Client: The site I want to cover is greasy and charged at once. Leucines, a methionine and a phenylalanine line two helices, with arginines and acids set among them, so a binder must bury oil without stranding charge. The target is a bacterial metal-sensitive transcriptional regulator, possibly just one domain of it.
Target sequence: MADEEKARIIARLKRIEGQIRGLQRMIDEERGCEEIITQMTAARAALDSAAQIVLRHHMGQCLAQTDPEQRERNLQKALDLLFKTRA
The starting binder is an 82-residue minibinder.
Starting binder: SKRREIKDVLKEAIKETSDIQSEFIKKILIDVAIGLFQSDDSNLSPIREAAEKSIEGLEKSDEPGSDILIKHLRKILEIINQ

The predicted pose of the binder on its target:
């Protein structure tokens, strides 16, 4: 994974960390349930978006393999992982 | 489940295109797989949209493997609609 892409993914994860800390504060402050659930939904969506970037990069690496049989095996494994993540 | 049936179709598409050296075909496979990741049995819209967009691009292409992928992507759409 290129250094720029890694930095971009890490930056997304740092923003999500901030969202989680914000949720902790909202709970301590006894903020409304609707407000808290809305923010939780946003954090989940952000994590799914980050996961999509990681998975797309991983599949690209699988396709870069030069041996067709290894490439197929790696893609099949990646697809299985992807399926389990959202099942 | 429809999601599992779609995964099985995509697995076959990967197998049948494994020898094809086209960046376009590779991009299509990734796009459709990501569509499946974004889908669940209660919402298949992401995989439907990925398949429809991919077929449109493949129909404008003369890349080797396009007909093979179109066949599998249409099968995916049939599963979604049934």
């Amino acid at each position: 994974m290129a250094d720029e892409e890694k930095a971009r993914i890490i930056a997304r994860l740092k923003r999500i960390e901030g969202q989680i800390r914000g949720l902790q504060r909202m709970i301590d402050e006894e903020r409304g349930c609707e407000e808290i659930i809305t923010q939780m939904t946003a954090a989940r969506a952000a994590l799914d978006s980050a996961a999509q970037i990681v998975l797309r990069h991983h599949m690209g690496q699988c396709l870069a393999q030069t041996d067709p049989e290894q490439r197929e095996r790696n893609l099949q494994k990646a697809l299985d992982l992807l399926f389990k993540t959202r099942a | 489940s429809k999601r599992r049936e779609i995964k099985d179709v995509l697995k076959e598409a990967i197998k049948e295109t494994s020898d094809i050296q086209s960046e376009f075909i590779k991009k299509i496979l990734i796009d459709v797989a990501i569509g499946l990741f974004q889908s669940d049995d209660s919402n298949l819209s992401p995989i439907r949209e990925a398949a429809e967009k991919s077929i449109e691009g493949l129909e404008k292409s003369d890349e080797p493997g396009s007909d093979i992928l179109i066949k599998h992507l249409r099968k995916i759409l049939e599963i979604i609609n049934q």

Consultant: Everything here is computed, not measured: the structures are models, and so is each call on whether a mutation strengthens, weakens or maintains binding. In the starting model, binder helix 1 lies along target residues Glu72 to Arg86, while helix 2 reaches Gln52, Arg56, Met59 and Leu82.

Client: The first step is p.Ala33Arg, in the middle of binder helix 2. Ala33 is small and rests against target Met59. Is the mutation a predicted upgrade over the incumbent?

Consultant: No, it's a predicted downgrade, and a large one, so the incumbent stays. The model finds no dependable position for Arg33. Probably a long, charged side chain is poorly suited to the oily surroundings of Met59.

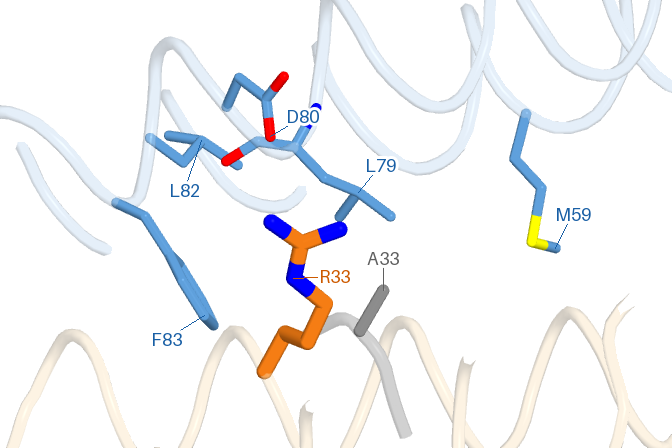
p.Ala33Arg, with the old side chain in gray, the new one in orange and target Met59, Leu79, Asp80, Leu82 and Phe83 in blue. Throughout, dashed lines are the polar contacts of just the one model drawn; the discussion ignores those that don't recur across predictions.

Client: Next, a pair: p.Lys15Gly on helix 1, where Lys15 lies against target Glu72, and p.Leu36Gln on helix 2, where Leu36 touches target Leu82. Suppose both were present. Would the model expect a poorer binder?

Consultant: Yes, a poorer one, by a plain margin; the incumbent stays. Neither new residue is placed reliably. Glycine has no side chain to offer Glu72, and glutamine is a polar partner for Leu82. Either loss could matter, and the pair doesn't separate them.

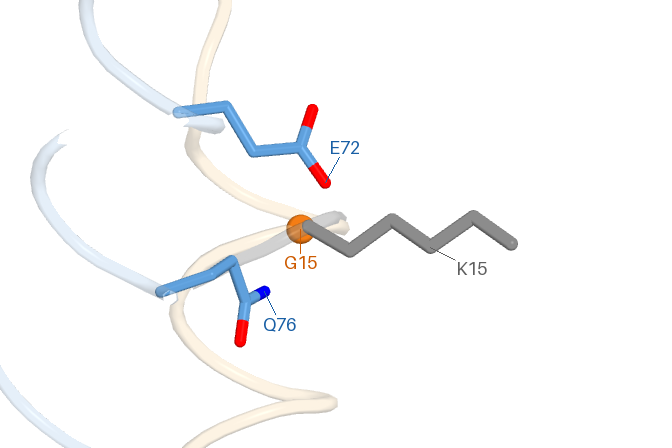
p.Lys15Gly beside target Glu72 and Gln76.

Client: Now p.Ile14Asn with p.Ile34His. Ile14, on helix 1, contacts target Leu75; Ile34, on helix 2, contacts target Gln52, Leu55 and Arg56. Could this step boost the predicted avidity?

Consultant: No, it likely reduces binding, again plainly, and the incumbent is kept. The model is unsure where both new side chains go. Each mutation swaps an oily residue for a polar one, which probably weakens the packing, though the blame can't be divided.

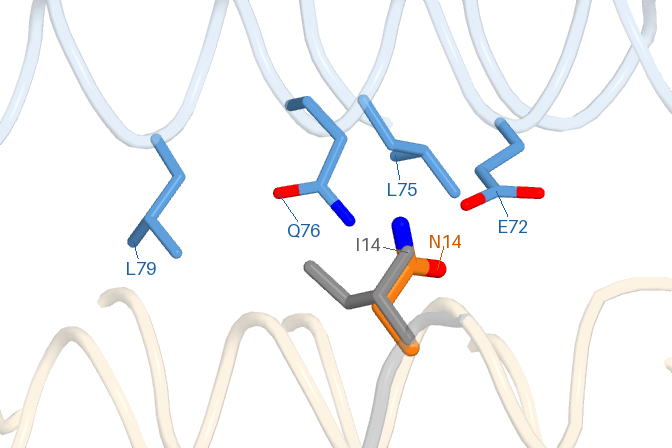
p.Ile14Asn, laid onto the earlier design's pose, with target Glu72, Leu75, Gln76 and Leu79.

Client: The following step joins p.Lys15Asn, again opposite target Glu72, to p.Phe37Met. Phe37, near the end of helix 2, touches target Ala51, Gln52, Leu55, Leu82, Thr85 and Arg86. Does the pair raise, lower or preserve predicted binding?

Consultant: It lowers it, by a large margin. The incumbent stands, and neither replacement settles into a trustworthy pose. Methionine is oily but lacks the aromatic ring, which may be what this broad contact needs. Losing the lysine's charge near Glu72 could also contribute.

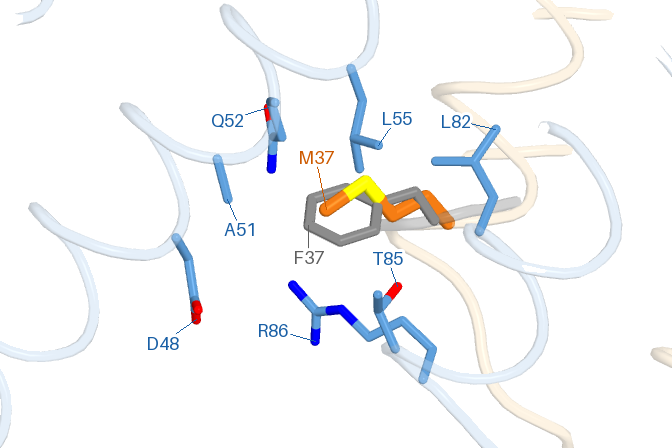
p.Phe37Met among target Asp48, Ala51, Gln52, Leu55, Leu82, Thr85 and Arg86.

Client: Then p.Asp31Ser with p.Leu36Met, both on helix 2. Asp31 forms a salt bridge with target Arg56, and Leu36 still sits on target Leu82. Is this a predicted upgrade?

Consultant: No, it's a sideways move: predicted binding is about the same, so the incumbent remains. Ser31 has no steady target contact, and Phe37 loses its touch on Arg86. Met36, however, reaches target Leu79, Leu82 and Phe83. That added oily contact may offset the lost charge pair.

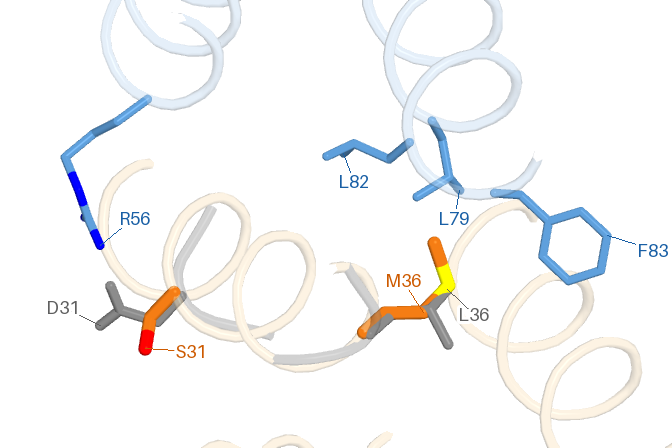
p.Leu36Met and p.Asp31Ser near target Arg56, Leu79, Leu82 and Phe83.

Client: What about p.Ile34Leu and p.Phe37Ile together? Ile34 covers target Gln52, Leu55 and Arg56, and Phe37 has the wide contact described earlier. With both present, would you expect a poorer binder?

Consultant: Yes, a much poorer one in the predictions, and the incumbent is unchanged. Neither new side chain gets a dependable placement. Both stay oily, so polarity isn't the issue; the loss of Phe37's aromatic ring is a reasonable suspect, but not a proven one.

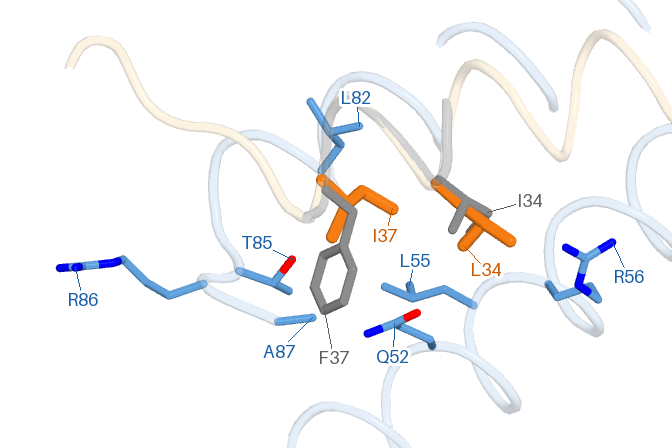
p.Phe37Ile and p.Ile34Leu with target Gln52, Leu55, Arg56, Leu82, Thr85, Arg86 and Ala87.

Client: Now a single mutation, p.Ser22Pro, in the loop between the helices. Ser22 has no steady contact with the target. Could the change boost predicted avidity?

Consultant: Yes, it likely boosts binding, by a plain margin, and this design becomes the incumbent. Pro22 doesn't touch the target steadily either. Nearby, binder Ile14 gains target Gln76 and Gln21 gains target Arg71. Proline restricts a backbone, so a steadier loop is possible, but the contacts alone don't explain the gain.

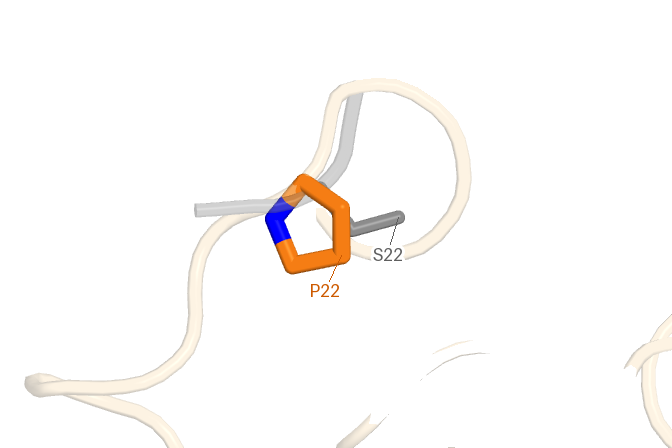
p.Ser22Pro, with no target residue close enough to be drawn.

Client: On that incumbent, take p.Arg3Asn with p.Ala33Gly. Arg3, early in helix 1, hydrogen-bonds through its side chain to the backbone of target Phe83 and lies against Phe83 and Arg86. Ala33 touches Met59. Is predicted binding raised, lowered or preserved?

Consultant: Lowered, and by a lot; the incumbent holds. The model can't place either new residue with confidence. Asparagine is shorter than arginine and uncharged, so it probably can't make the same reach, while glycine gives up Ala33's small oily contact. The two effects are not separated.

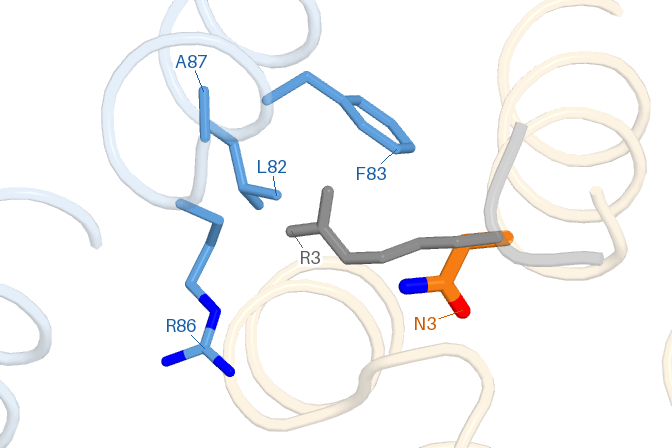
p.Arg3Asn near target Leu82, Phe83, Arg86 and Ala87.

Client: Position 3 again: p.Arg3Tyr, joined by p.Ser18Leu. Ser18, in the loop after helix 1, uses its backbone to hydrogen-bond with target Arg71 and also touches target Glu72. Is this pair a predicted upgrade?

Consultant: No, it's a steep predicted downgrade, and the incumbent stays. Both new poses are uncertain. An oily leucine beside charged Arg71 and Glu72 looks like a poor match, yet the loss of Arg3 may weigh as much.

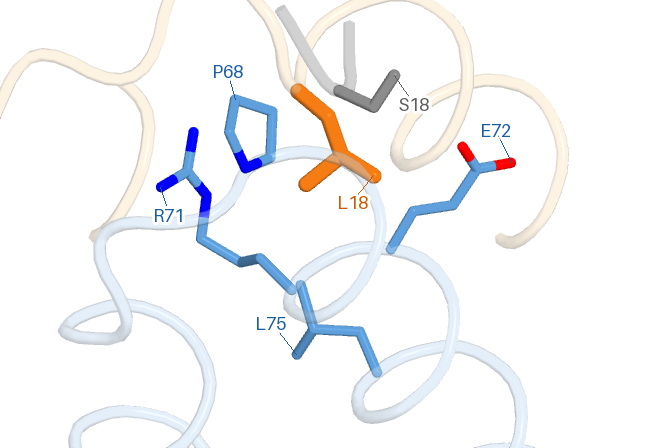
p.Ser18Leu near target Pro68, Arg71, Glu72 and Leu75.

Client: Here is a lone mutation, p.Lys11Ile, on helix 1. Lys11 hydrogen-bonds with target Gln76, partly through its backbone, packs against Gln76 and Leu79, and pairs its charge with target Asp80. If it were present, would the predicted binder be poorer?

Consultant: Yes, plainly poorer, so the incumbent is retained. Ile11 keeps only the packing on Gln76. Elsewhere, Ile14 loses Gln76, Ser18 loses Glu72 and Ala33 loses Met59. Isoleucine can't answer Asp80's charge, which is a likely part of the cost.

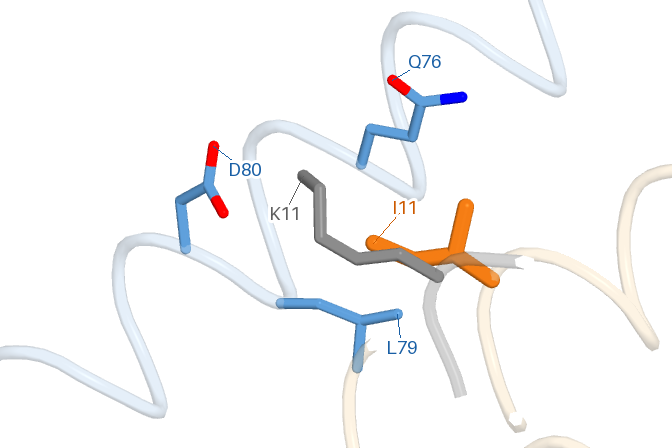
p.Lys11Ile beside target Gln76, Leu79 and Asp80.

Client: Next, p.Leu10Val on helix 1, where Leu10 meets target Leu79, together with p.Ile34Trp, where Ile34 meets Gln52, Leu55 and Arg56. Could these boost predicted avidity?

Consultant: No, they likely reduce binding sharply. The incumbent carries on. Neither side chain has a reliable pose. Tryptophan is far bulkier than isoleucine and may not fit there, while valine is a little smaller than leucine; the step can't say which matters more.

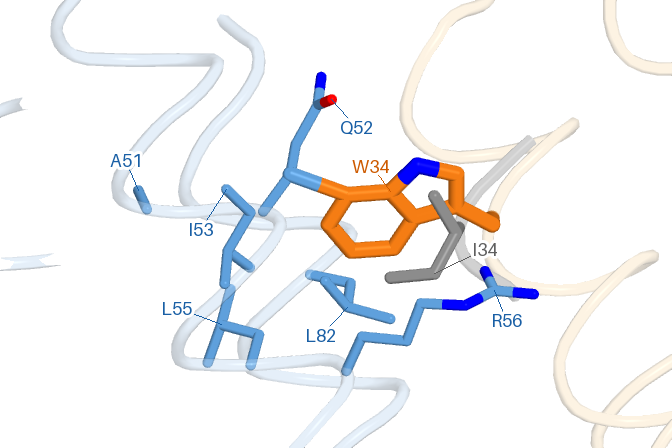
p.Ile34Trp with target Ala51, Gln52, Ile53, Leu55, Arg56 and Leu82.

Client: And p.Arg3Glu with p.Ile14Leu? Arg3 still holds the Phe83 backbone and touches Arg86, while Ile14 contacts target Leu75 and Gln76. Does predicted binding rise, fall or hold?

Consultant: It falls, by a large margin, leaving the incumbent in place. Both new placements are doubtful. Glutamate reverses the charge at position 3, probably a bad exchange, although the change at Ile14 can't be cleared.

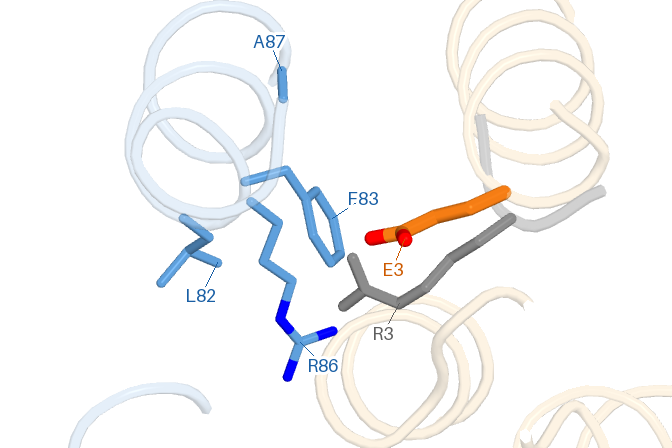
p.Arg3Glu near target Leu82, Phe83, Arg86 and Ala87.

Client: Now two larger aromatics on helix 2: p.Ala33Phe, where Ala33 touches Met59, and p.Phe37Trp, where Phe37 spans Ala51 through Arg86. Is that a predicted upgrade?

Consultant: Yes, it's a plain predicted upgrade, and the new incumbent. Phe33 packs on target Met59, Leu79 and Leu82. Trp37 keeps most of the old contact, loses Thr85, and adds Ala87, including a backbone-to-backbone hydrogen bond. Lys11 gives up its salt bridge with Asp80, so there is a price. The extra aromatic surface over oily residues probably outweighs it, with credit shared by the pair.

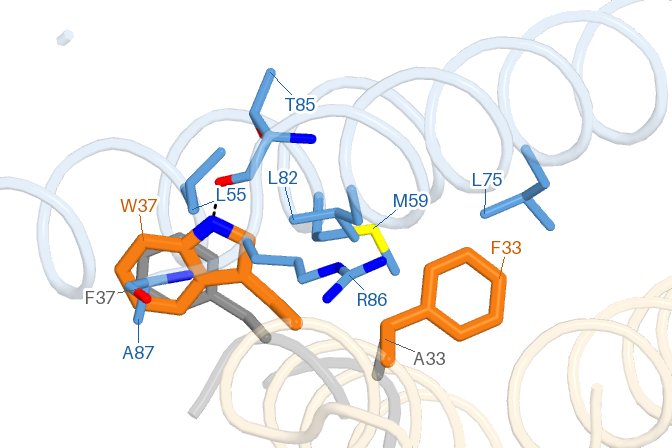
p.Phe37Trp and p.Ala33Phe with target Leu55, Met59, Leu75, Leu82, Thr85, Arg86 and Ala87.

Client: From there, p.Phe33Asn and p.Ile34Tyr. Phe33 covers Met59, Leu79 and Leu82; Ile34 now touches Gln52 and Arg56. Suppose both were made. Is a poorer binder predicted?

Consultant: Yes, a far poorer one; the incumbent stays. Asn33 still touches Met59 and Leu82 but loses Leu79, and Tyr34 keeps Gln52 but loses Arg56. A polar asparagine in an oily patch is a likely weakness, though Tyr34 may share the blame.

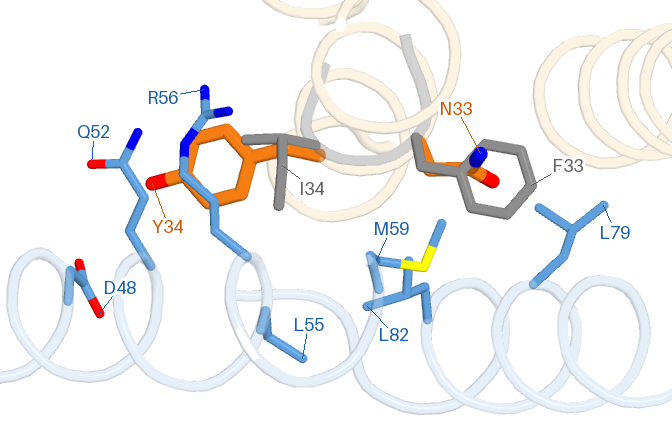
p.Phe33Asn and p.Ile34Tyr with target Asp48, Gln52, Leu55, Arg56, Met59, Leu79 and Leu82.

Client: Consider p.Lys7Phe with p.Asp40Gly. Lys7, on helix 1, packs on target Leu79, Asp80 and Phe83 and forms a salt bridge with Asp80. Asp40, in the loop after helix 2, lies against target Arg86. Could the pair boost predicted avidity?

Consultant: No, it likely reduces binding, by a plain margin, and the incumbent is kept. Phe7 packs on the same three residues but has no charge for Asp80. Gly40 makes no steady contact, while Ile34 regains Leu55. The missing salt bridge is a plausible cause, not an isolated one.

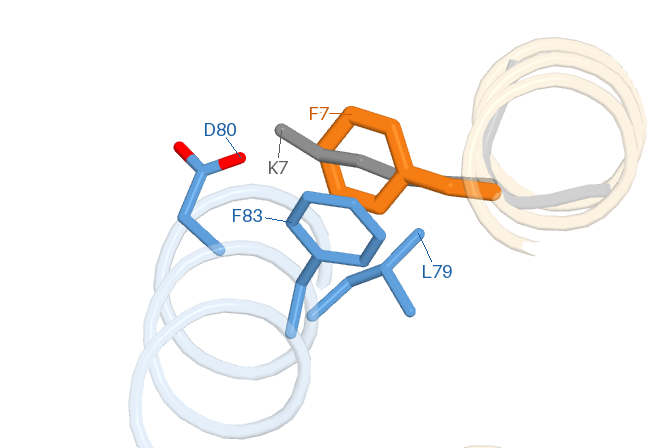
p.Lys7Phe beside target Leu79, Asp80 and Phe83.

Client: A single mutation again: p.Ile30Thr, on helix 2, where Ile30 packs on target Arg56, Met59 and Leu63. Is predicted binding raised, lowered or preserved?

Consultant: Preserved, or near enough, so the incumbent isn't replaced. Thr30 keeps Arg56 and Met59 but drops Leu63. Binder Ile25 picks up Leu63, Pro22 gains Arg71 and Ile34 gains Leu55, which may compensate for the smaller, more polar side chain.

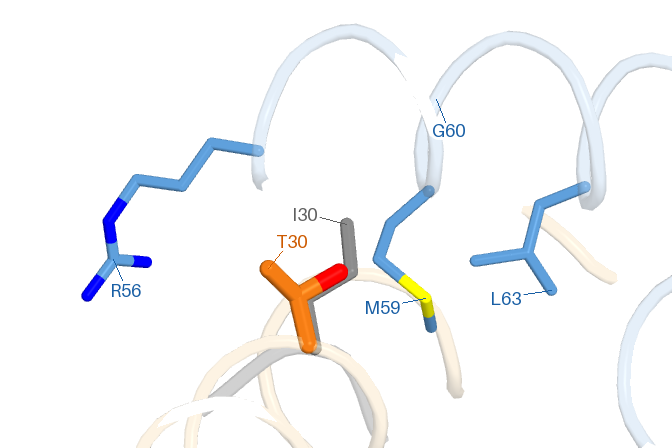
p.Ile30Thr near target Arg56, Met59, Gly60 and Leu63.

Client: Then p.Leu36Phe with p.Asp40Gly. In the incumbent, Leu36 only grazes target Leu79, and Asp40 rests on Arg86. Is this a predicted upgrade?

Consultant: Yes, plainly so, and it becomes the incumbent. Phe36 packs on target Leu79, Leu82 and Phe83, while Gly40 has no steady contact. The larger aromatic probably covers the oily patch better, and that seems to outweigh losing Asp40's touch, although the pair was judged only together.

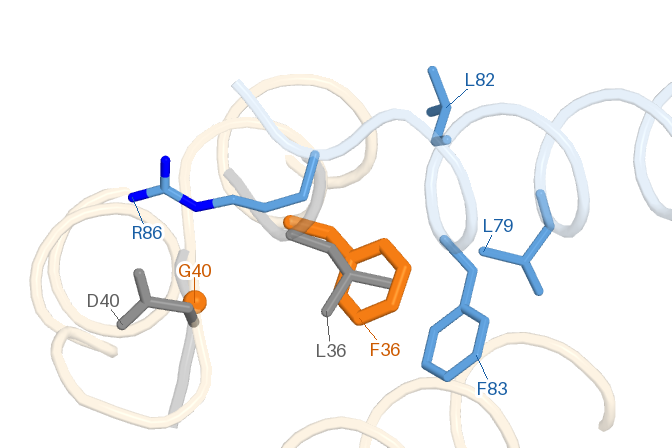
p.Leu36Phe and p.Asp40Gly with target Leu79, Leu82, Phe83 and Arg86.

Client: Which design finishes on top, and how does it differ from the start?

Consultant: That last incumbent does, and it is predicted to bind far better than the start. It carries p.Ser22Pro, p.Ala33Phe, p.Leu36Phe, p.Phe37Trp and p.Asp40Gly.
Final binder: SKRREIKDVLKEAIKETSDIQPEFIKKILIDVFIGFWQSGDSNLSPIREAAEKSIEGLEKSDEPGSDILIKHLRKILEIINQ

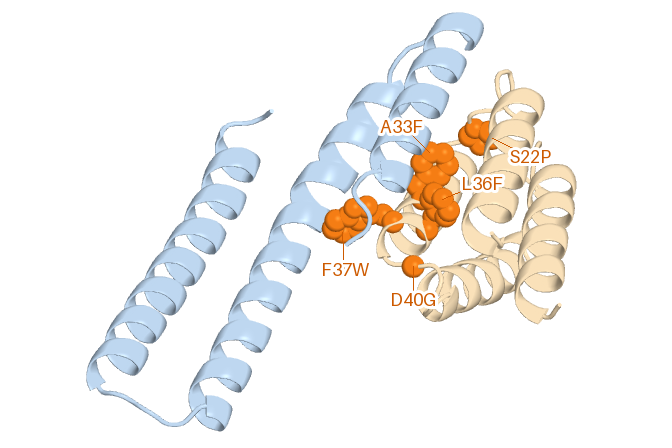
The whole final complex, target in pale blue and binder in pale orange, with side chains that differ from the start as orange spheres.

Client: So what does this target want from a binder?

Consultant: The predictions favor aromatic side chains at binder positions 33, 36 and 37, laid over target Met59, Leu79, Leu82 and Phe83 and, from Trp37, Ala51 and Leu55. Position 36 tolerates methionine in a neutral pair, but glutamine there came with a loss. At 33, arginine alone is strongly disfavored, and glycine and asparagine appeared only in losing pairs. At 37, methionine and isoleucine did too.

On helix 1, they favor keeping Arg3 for the target's Phe83 backbone, and lysines at 7 and 11 near Asp80. Only the Lys11 loss was tested alone, and its salt bridge is not essential, since a better design gave it up. Ile14 and Ile34 are best left as they are: every replacement lost, but always with a partner. Ile30 has more freedom, since threonine costs little. Asp31 pairs with Arg56, yet serine was tolerated alongside Met36.

In the loops, proline at 22 is favored for reasons the contacts don't show, and Asp40 looks dispensable when Phe36 is present. Above all, avoid putting polar or charged groups against the oily patch, or removing positive charge near Asp80 without gaining something in return.